The target was an XRE family transcriptional regulator from Lachnospiraceae.

Target sequence: MVGKMPEFKDMLKYFRIKEGLSQSELAEKLGMSASRISMYEVGKREPDFESEEKIADFFNTDLNTLRGRDVETNSNKISDPDIRRIQRAREKMSEQEKSKMMKILEASFDDYFGDDFIDEDND

Starting nanobody, numbered sequentially rather than by an antibody scheme: QVQLVESGGGLVQAGDSLRLSCAASGRTDGIAIMAWFRQAPGKEREFVAAINLLEGSTYYADSVRGRFTISKDNAKNTVNLRMNSLKSEDTAIYYCAAGFIPDIGGREDEEYYNYWGQGTQVTVSS

Here is the predicted structure of the unmutated complex.
């Protein structure tokens, strides 16, 4: 066995045992079968997104942590390179400069800058 | 990022006891095994003891079995090594290590552990 970062199966077991739950008890609380939890923990089955969110919510954690990713987001790392560049630029700006930047963006892309929008990343 | 900090090392006489502690901090979610290794001058680093943080199982090298006790303190996120009946051959730098995969068969292999402390010196004079 080679040392490596944890996967969903490892994190599920970690959180379950940390809460003091058997596989059957966790299954009952999630509305799933004990066999399904067992298969998740041995890596024979992967959860779908809905199931994964339900599990993350139950343990009061986020999906990246549950997936075993290094999600210590130093400076709230964002995977899109262009967004990271913009974030770094804003960190160097005065409040006046930040406001000017937002005015330009809102004037150019106003369809995307309004009240809160529902994220449509279900593709 | 997990940081491991050892404490409790020092100079003692043969037959004495000593307690080492290792505190883990940072993003410790998923850490499921912690261990102590040691390295004597001129020797390769060797396994001393490990504890499975999920199940509480403990494992010991033959050279320390019956003399050393590894334990965990859940309230402080700390692992301890109580070393009794110390011998001069126990003189070494003791390293704390932590990993995510507590499977049997890899626990004595240094490459199994993802994080390491800086080490603490234990010197046993005769």
């Amino acid at each position: 066995m080679v040392g490596k970062m944890p996967e969903f199966k490892d994190m599920l077991k970690y959180f379950r045992i940390k809460e003091g739950l058997s596989q059957s008890e966790l299954a009952e609380k999630l509305g799933m079968s004990a066999s399904r939890i067992s298969m998740y923990e041995v890596g024979k089955r992967e959860p779908d997104f809905e199931s994964e969110e339900k599990i993350a919510d139950f343990f009061n954690t986020d999906l990246n942590t549950l997936r075993g990713r290094d999600v210590e987001t130093n400076s709230n790392k964002i995977s899109d390179p262009d967004i990271r560049r913009i974030q770094r630029a804003r960190e160097k700006m005065s409040e006046q400069e930040k406001s000017k930047m937002m005015k330009i963006l809102e004037a150019s892309f106003d369809d995307y800058f309004g009240d809160d929008f529902i994220d449509e990343d279900n593709d | 990022q997990v940081q491991l900090v050892e404490s409790g090392g020092g100079l003692v006489q043969a037959g004495d006891s000593l307690r080492l502690s290792c505190a883990a901090s940072g993003r410790t979610d998923g850490i499921a095994i912690m261990a102590w290794f040691r390295q004597a001058p001129g020797k390769e680093r060797e396994f001393v003891a490990a504890i499975n943080l999920l199940e509480g199982s403990t494992y010991y090298a033959d050279s320390v079995r019956g003399r050393f006790t590894i334990s965990k303190d859940n309230a402080k996120n700390t692992v301890n090594l109580r070393m009794n009946s110390l011998k001069s051959e126990d003189t070494a730098i003791y390293y704390c290590a932590a990993g995510f995969i507590p499977d049997i068969g890899g626990r004595e292999d240094e490459e199994y552990y993802n994080y390491w402390g800086q080490g603490t010196q234990v010197t046993v004079s005769s």

All structures and effects were computed, by modelling and comparing interfaces, rather than measured.

## Candidate 1

The pair p.Gly30Phe + p.Tyr115Phe strengthened predicted binding. In CDR1, Gly30 had only grazed target Met11 and Tyr14, whereas Phe30 packed against both and against target Phe15, Thr65 and Val71. In CDR3, Phe115 met target Glu72, where the tyrosine had made no steady contact.

The pose shifted, bringing binder Phe100 onto target Val71 and Glu72 and breaking the salt bridge from binder Asp29 to target Lys18. Filling a largely hydrophobic patch was a plausible source of the gain, though neither substitution was tested alone. This candidate became the parent.

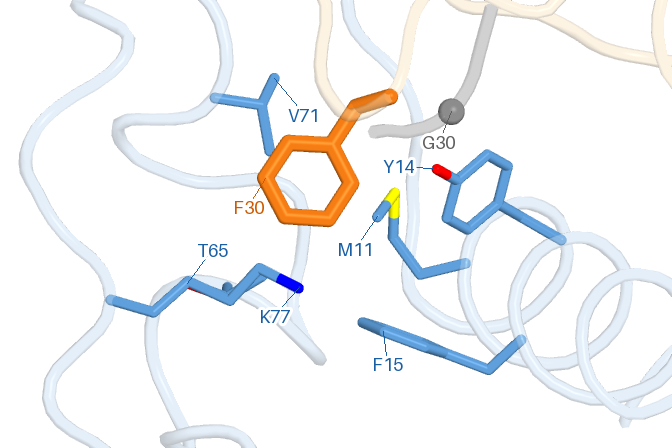
The p.Gly30Phe site, with the old residue gray, the new one orange, and target residues including Met11, Tyr14, Phe15 and Val71 blue. These views use one predicted model apiece and draw its polar contacts as dashes; the text goes by what most predictions agree on, which may be fewer bonds.

## Candidate 2

With p.Arg27Gln + p.Asp29Ser + p.Phe30Tyr + p.Asn114Asp, binding was expected to be far poorer than the parent's. The candidate could not be placed reliably, leaving only the old contacts as clues. Binder Arg27 had touched target Asn74, and binder Asn114 had hydrogen-bonded to the backbone of target Gly3. Aspartate lacks that amide's donor group, and a hydroxyl on binder residue 30 may have suited its hydrophobic surroundings poorly.

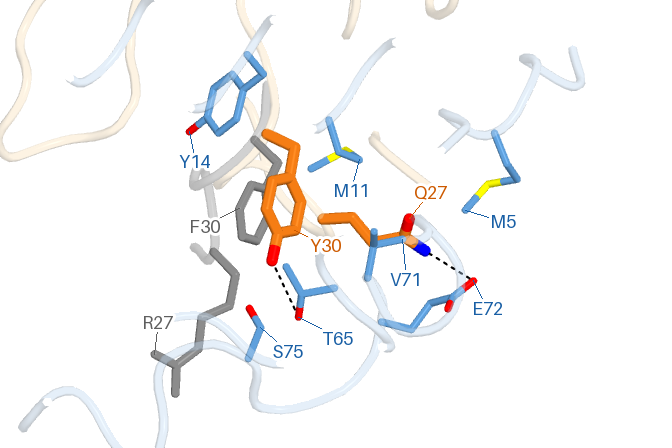
The p.Phe30Tyr and p.Arg27Gln sites, with target residues including Met11, Tyr14, Val71 and Glu72.

## Candidate 3

The affinity prediction for p.Phe30Gln + p.Leu54Phe + p.Phe100Ser + p.Tyr112Phe was a steep decline from the parent. No dependable pose emerged. Binder Phe100 had covered target Met5, Pro6, Val71 and Glu72, sharing Val71 with binder Phe30. Exchanging both rings for polar side chains probably removed much nonpolar packing, although the other substitutions may have contributed.

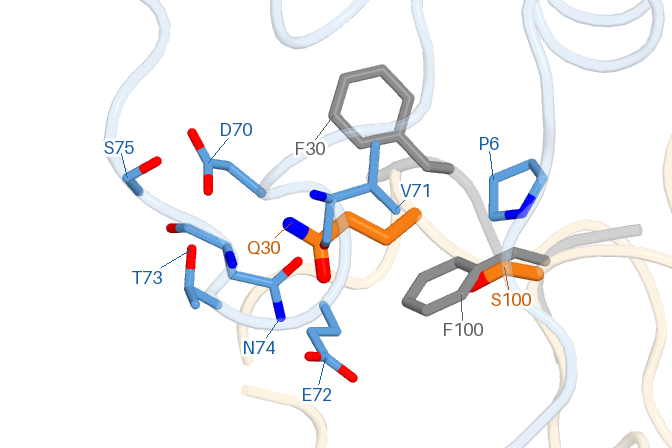
The p.Phe30Gln and p.Phe100Ser substitutions laid onto the parent's pose, with target residues including Pro6, Val71 and Glu72.

## Candidate 4

On its own, p.Leu54Val weakened predicted binding. In CDR2, Leu54 had rested on Tyr14, Ile17 and Lys18, along one face of a target helix. Valine is also hydrophobic, but it is shorter and branches nearer the backbone, so it may have failed to reach that surface. Its own placement was uncertain.

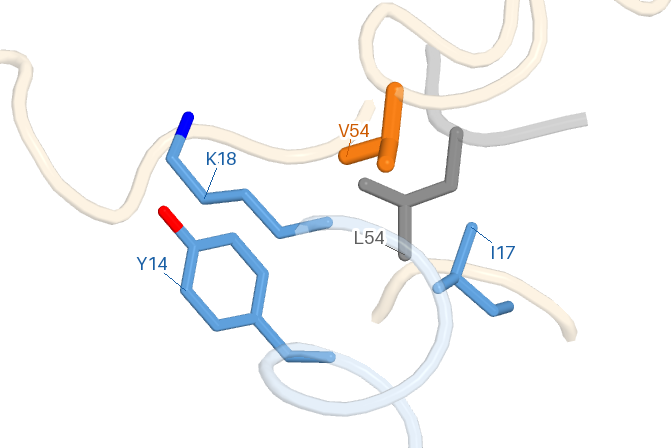
The p.Leu54Val site, with target Tyr14, Ile17 and Lys18.

## Candidate 5

When p.Pro102Lys + p.Phe115Asp was made, modelled binding was much poorer. In the parent's CDR3, Pro102 had skimmed target Asp10 and Lys13, and Phe115 had lain against target Glu72. The new geometry was unresolved, but each substitution could have brought like charges together: lysine near target Lys13, and aspartate near target Glu72.

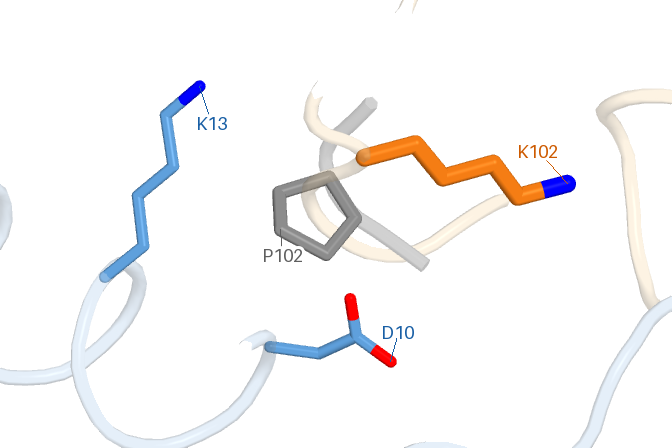
The p.Pro102Lys site, with target Asp10 and Lys13.

## Candidate 6

For p.Glu55Asp + p.Phe100Glu, predicted affinity fell far below the parent's. Binder Glu55 had formed a salt bridge with target Lys13 and leaned on target Ile17, contacts that a shorter aspartate might struggle to keep. Binder Glu100 put a charge in place of a ring that had lain among nonpolar target residues and the acidic Glu72. Without a trustworthy pose, both explanations remained tentative.

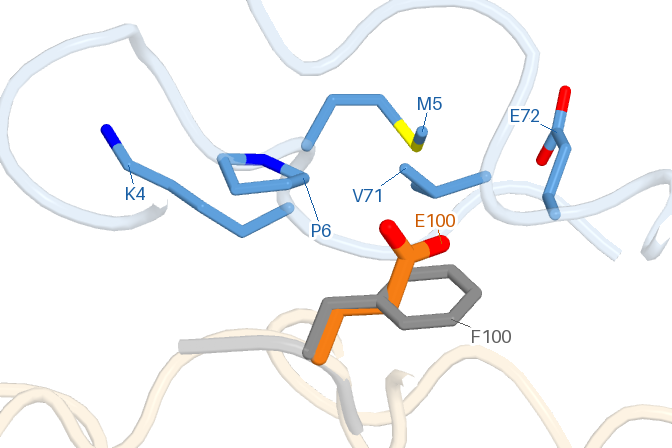
The p.Phe100Glu substitution laid onto the parent's pose, with target Lys4, Met5, Pro6, Val71 and Glu72.

## Candidate 7

Together, p.Leu54Val + p.Glu55Tyr + p.Asp103Ser + p.Tyr112Ile greatly weakened computed binding. Binder Glu55 and Asp103 had both formed salt bridges with target Lys13, and binder Tyr112 had packed against target Lys4. Removing both acids may have compounded the cost already seen for the valine, though no convincing complex was available to check.

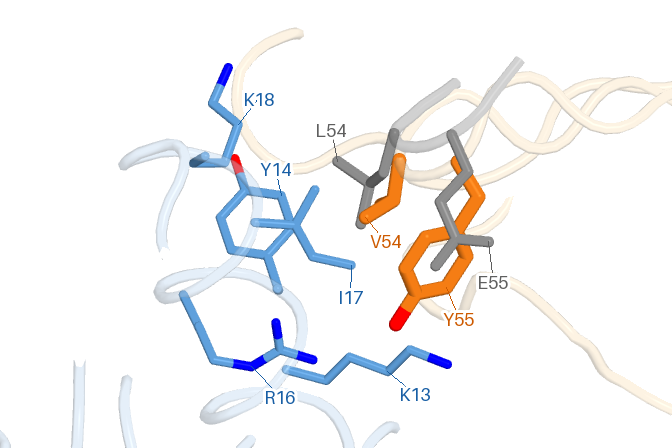
The p.Glu55Tyr and p.Leu54Val substitutions laid onto the parent's pose, with target residues including Lys13, Tyr14 and Ile17.

## Candidate 8

With p.Phe30Leu + p.Phe100Tyr + p.Ile101Tyr + p.Tyr112Lys, binding was expected to be far poorer. Binder Ile101 had fitted against target Lys4, Pro6 and Asp10, where tyrosine may have been too bulky. The two broadly packed phenylalanines changed as well, and a positive charge replaced the ring beside target Lys4. The pose was uncertain, and these effects could not be separated.

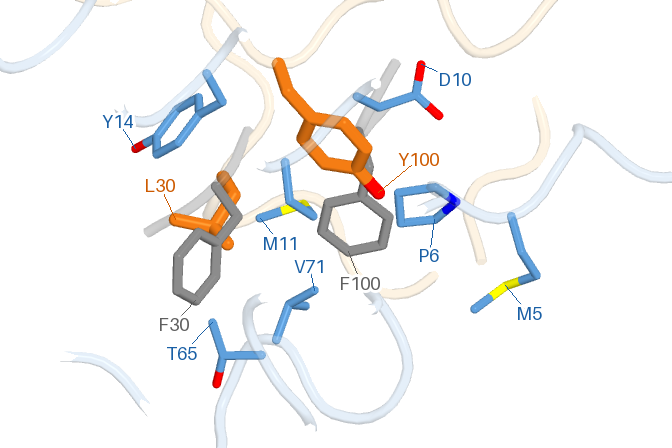
The p.Phe30Leu and p.Phe100Tyr sites, with target residues including Met5, Pro6, Met11 and Tyr14.

## Candidate 9

The affinity prediction for p.Asn114Asp + p.Phe115Ile was a large drop from the parent. These CDR3 neighbours had contacted target Gly3 and Glu72, respectively. Their replacements could not be located with confidence, but the first may have lost the hydrogen bond to the target backbone, while the second traded a flat ring for a smaller, branched surface.

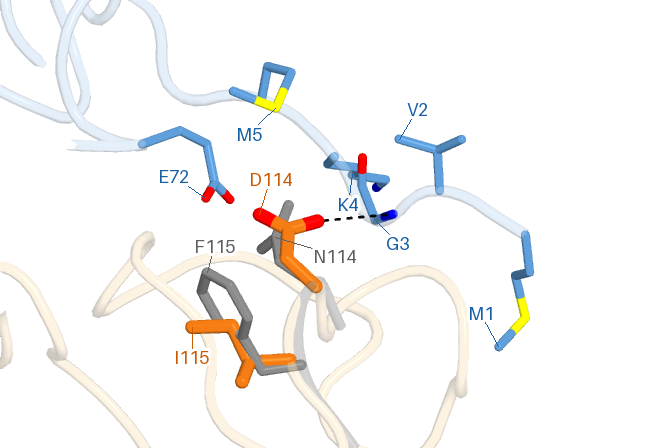
The p.Asn114Asp and p.Phe115Ile sites, with target residues including Gly3, Lys4 and Glu72.

## Candidate 10

The single substitution p.Arg27Tyr strengthened predicted binding. In the parent's CDR1, Arg27 had packed only against target Asn74. Tyr27 lay along the target loop, contacting Val71, Glu72, Thr73, Asn74 and Lys77. A rigid ring probably offered this loop a better packing surface than a flexible charged chain did. This candidate became the parent.

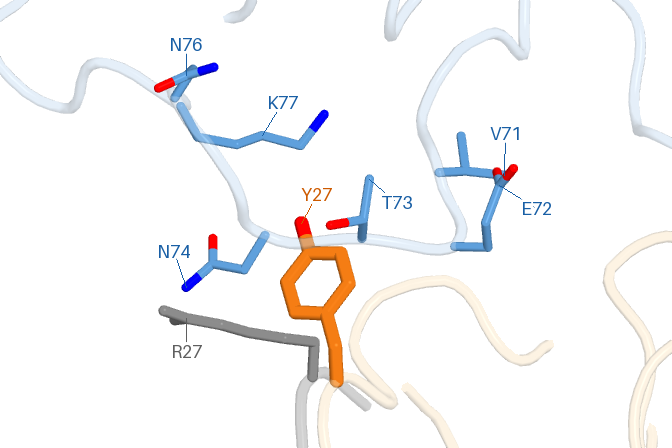
The p.Arg27Tyr site, with target residues including Val71, Glu72, Thr73, Asn74 and Lys77.

## Candidate 11

When p.Tyr113Glu was made, modelled binding was far poorer. Tyr113 in CDR3 had only brushed target Gly3, and the variant had no well-defined pose, so the contacts did not explain the loss. The tyrosine may have supported the shape of the binder's own loop.

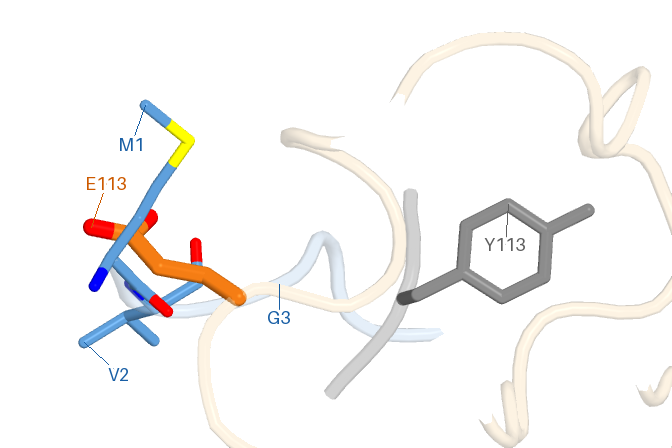
The p.Tyr113Glu substitution laid onto the parent's pose, with target Met1, Val2 and Gly3.

## Candidate 12

For p.Asp29Gln + p.Pro102Leu + p.Tyr112Arg + p.Phe115Tyr, predicted affinity improved on the parent's. Binder Leu102 packed against target Lys13, where proline had made no lasting contact. The restored binder Tyr115 both packed against and hydrogen-bonded to target Glu72, which also gained a backbone hydrogen bond with Gln1 of the binder's framework. Binder residue 29 kept its backbone hydrogen bond to target Tyr14.

The gains apparently outweighed two liabilities: binder Arg112 sat near the like charge of target Lys4, and binder Glu55 lost its salt bridge to target Lys13. No substitution could be credited individually, and all four passed into the new parent.

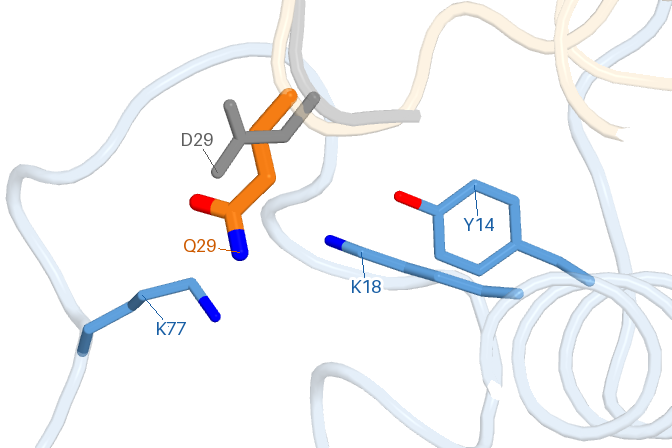
The p.Asp29Gln site, with target Tyr14, Lys18 and Lys77.

## Candidate 13

The pair p.Gln29Leu + p.Asn114Ser sharply weakened predicted binding. Binder Gln29 had bonded to target Tyr14 through its backbone, which leucine could in principle also do. Binder Asn114 had hydrogen-bonded to the backbone of target Gly3 and Lys4, and serine may have been too short to do so. With two changes and an unreliable pose, the cause stayed open.

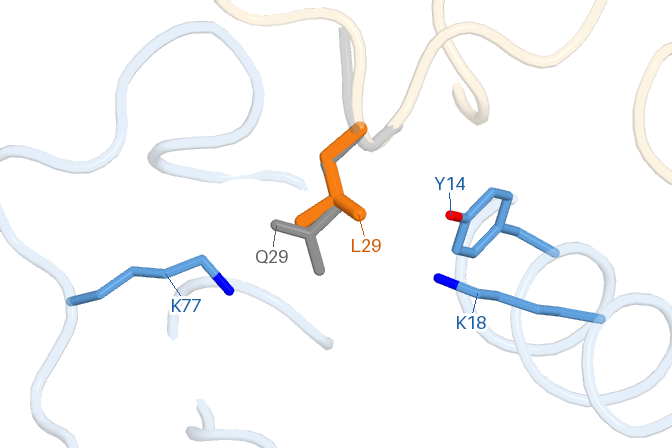
The p.Gln29Leu substitution laid onto the parent's pose, with target Tyr14, Lys18 and Lys77.

## Candidate 14

With p.Glu111Arg, binding was expected to be comparable to the parent's. This CDR3 position kept its backbone-to-backbone hydrogen bond with target Lys4, which probably explained why reversing the side chain's charge mattered little. Binder Arg112 gained packing against the same lysine, but the substitution was not carried forward.

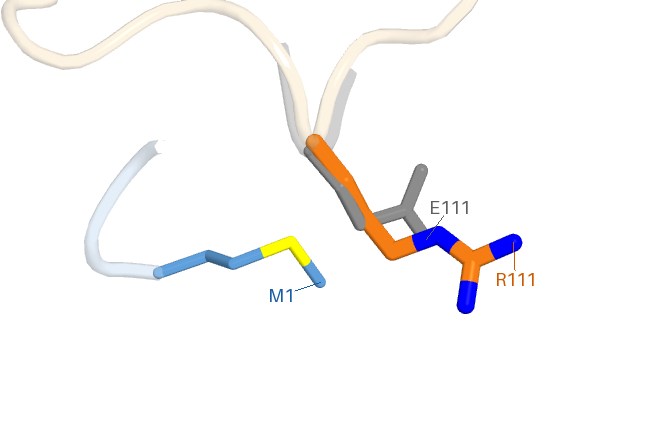
The p.Glu111Arg site, with target Met1.

## Candidate 15

The affinity prediction for p.Tyr27Trp + p.Phe100Arg was a steep decline from the parent. No credible arrangement was found. Tryptophan may have crowded the target loop that binder Tyr27 had followed, while arginine introduced a charge where binder Phe100 had covered target Met5, Pro6 and Val71.

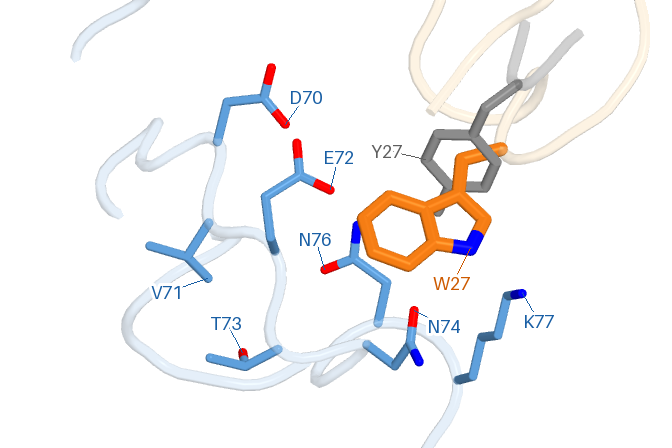
The p.Tyr27Trp site, with target residues including Val71, Glu72, Asn74 and Lys77.

## Candidate 16

By itself, p.Tyr115Trp weakened computed binding. Binder Trp115 still lay against target Glu72 but lost tyrosine's hydrogen bond to it. In this parent, a larger ring apparently could not make up for a well-placed hydroxyl.

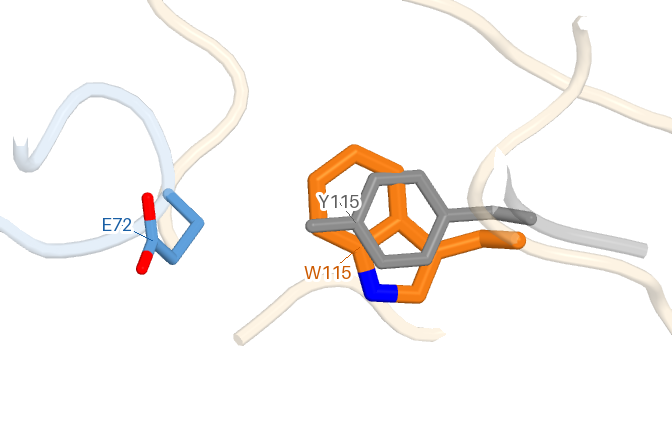
The p.Tyr115Trp site, with target Glu72.

## Candidate 17

When p.Tyr27His was made, modelled binding was poorer. Binder His27 kept contact with target Glu72, Thr73 and Asn74 and added a hydrogen bond to the Thr73 backbone, but it no longer reached target Val71 or Lys77. Broad coverage of this loop seemed to be worth more than the added polar bond.

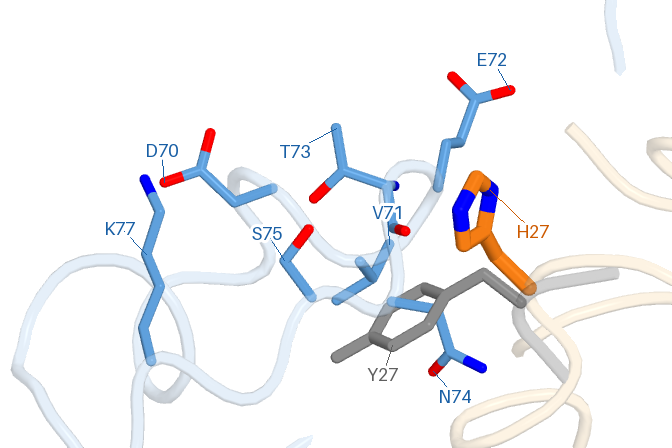
The p.Tyr27His site, with target residues including Val71, Thr73, Asn74 and Lys77.

## The final design and the target's preferences

Candidate 12 was the best overall, with far better predicted binding than the start and a moderately confident interface. It carried p.Arg27Tyr + p.Asp29Gln + p.Gly30Phe + p.Pro102Leu + p.Tyr112Arg, while position 115 had returned to its original tyrosine.

Final sequence: QVQLVESGGGLVQAGDSLRLSCAASGYTQFIAIMAWFRQAPGKEREFVAAINLLEGSTYYADSVRGRFTISKDNAKNTVNLRMNSLKSEDTAIYYCAAGFILDIGGREDEERYNYWGQGTQVTVSS

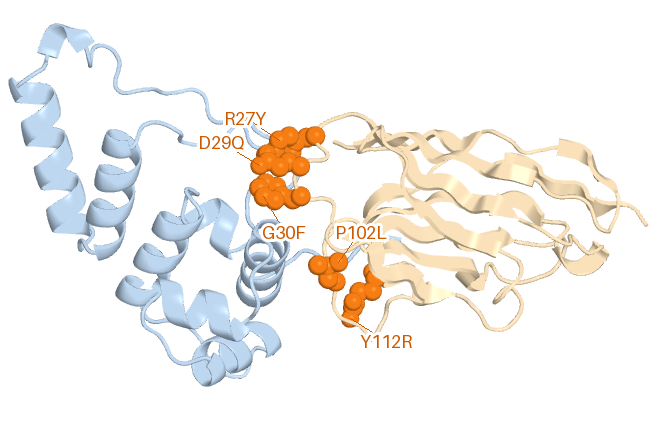
The whole final complex, with the target pale blue, the binder pale orange, and side chains that differ from the start as orange spheres.

The predictions favored an aromatic core on the binder: Phe30 against target Met11, Tyr14 and Phe15, Phe100 across target Met5, Pro6 and Val71, and Tyr27 along the target loop from Val71 to Lys77. Of these, only position 27 was varied alone. Aliphatic binder residues extended the packing, with Leu54 on target Tyr14 and Ile17, Ile101 on target Pro6 and Asp10, and Leu102 on target Lys13. The favored polar contacts ran from the amide of binder Asn114 to the target backbone at Gly3 and Lys4, and from the hydroxyl of binder Tyr115 to target Glu72. Binder position 111, which bonded through its backbone, accepted either charge.

In the binder, the predictions argued against histidine at 27, valine at 54, tryptophan at 115 and especially glutamate at 113, despite that position's minimal contact. Every candidate that replaced binder Phe30, Phe100 or Asn114 also fared far worse, although always alongside other substitutions, so the predictions favored keeping all three.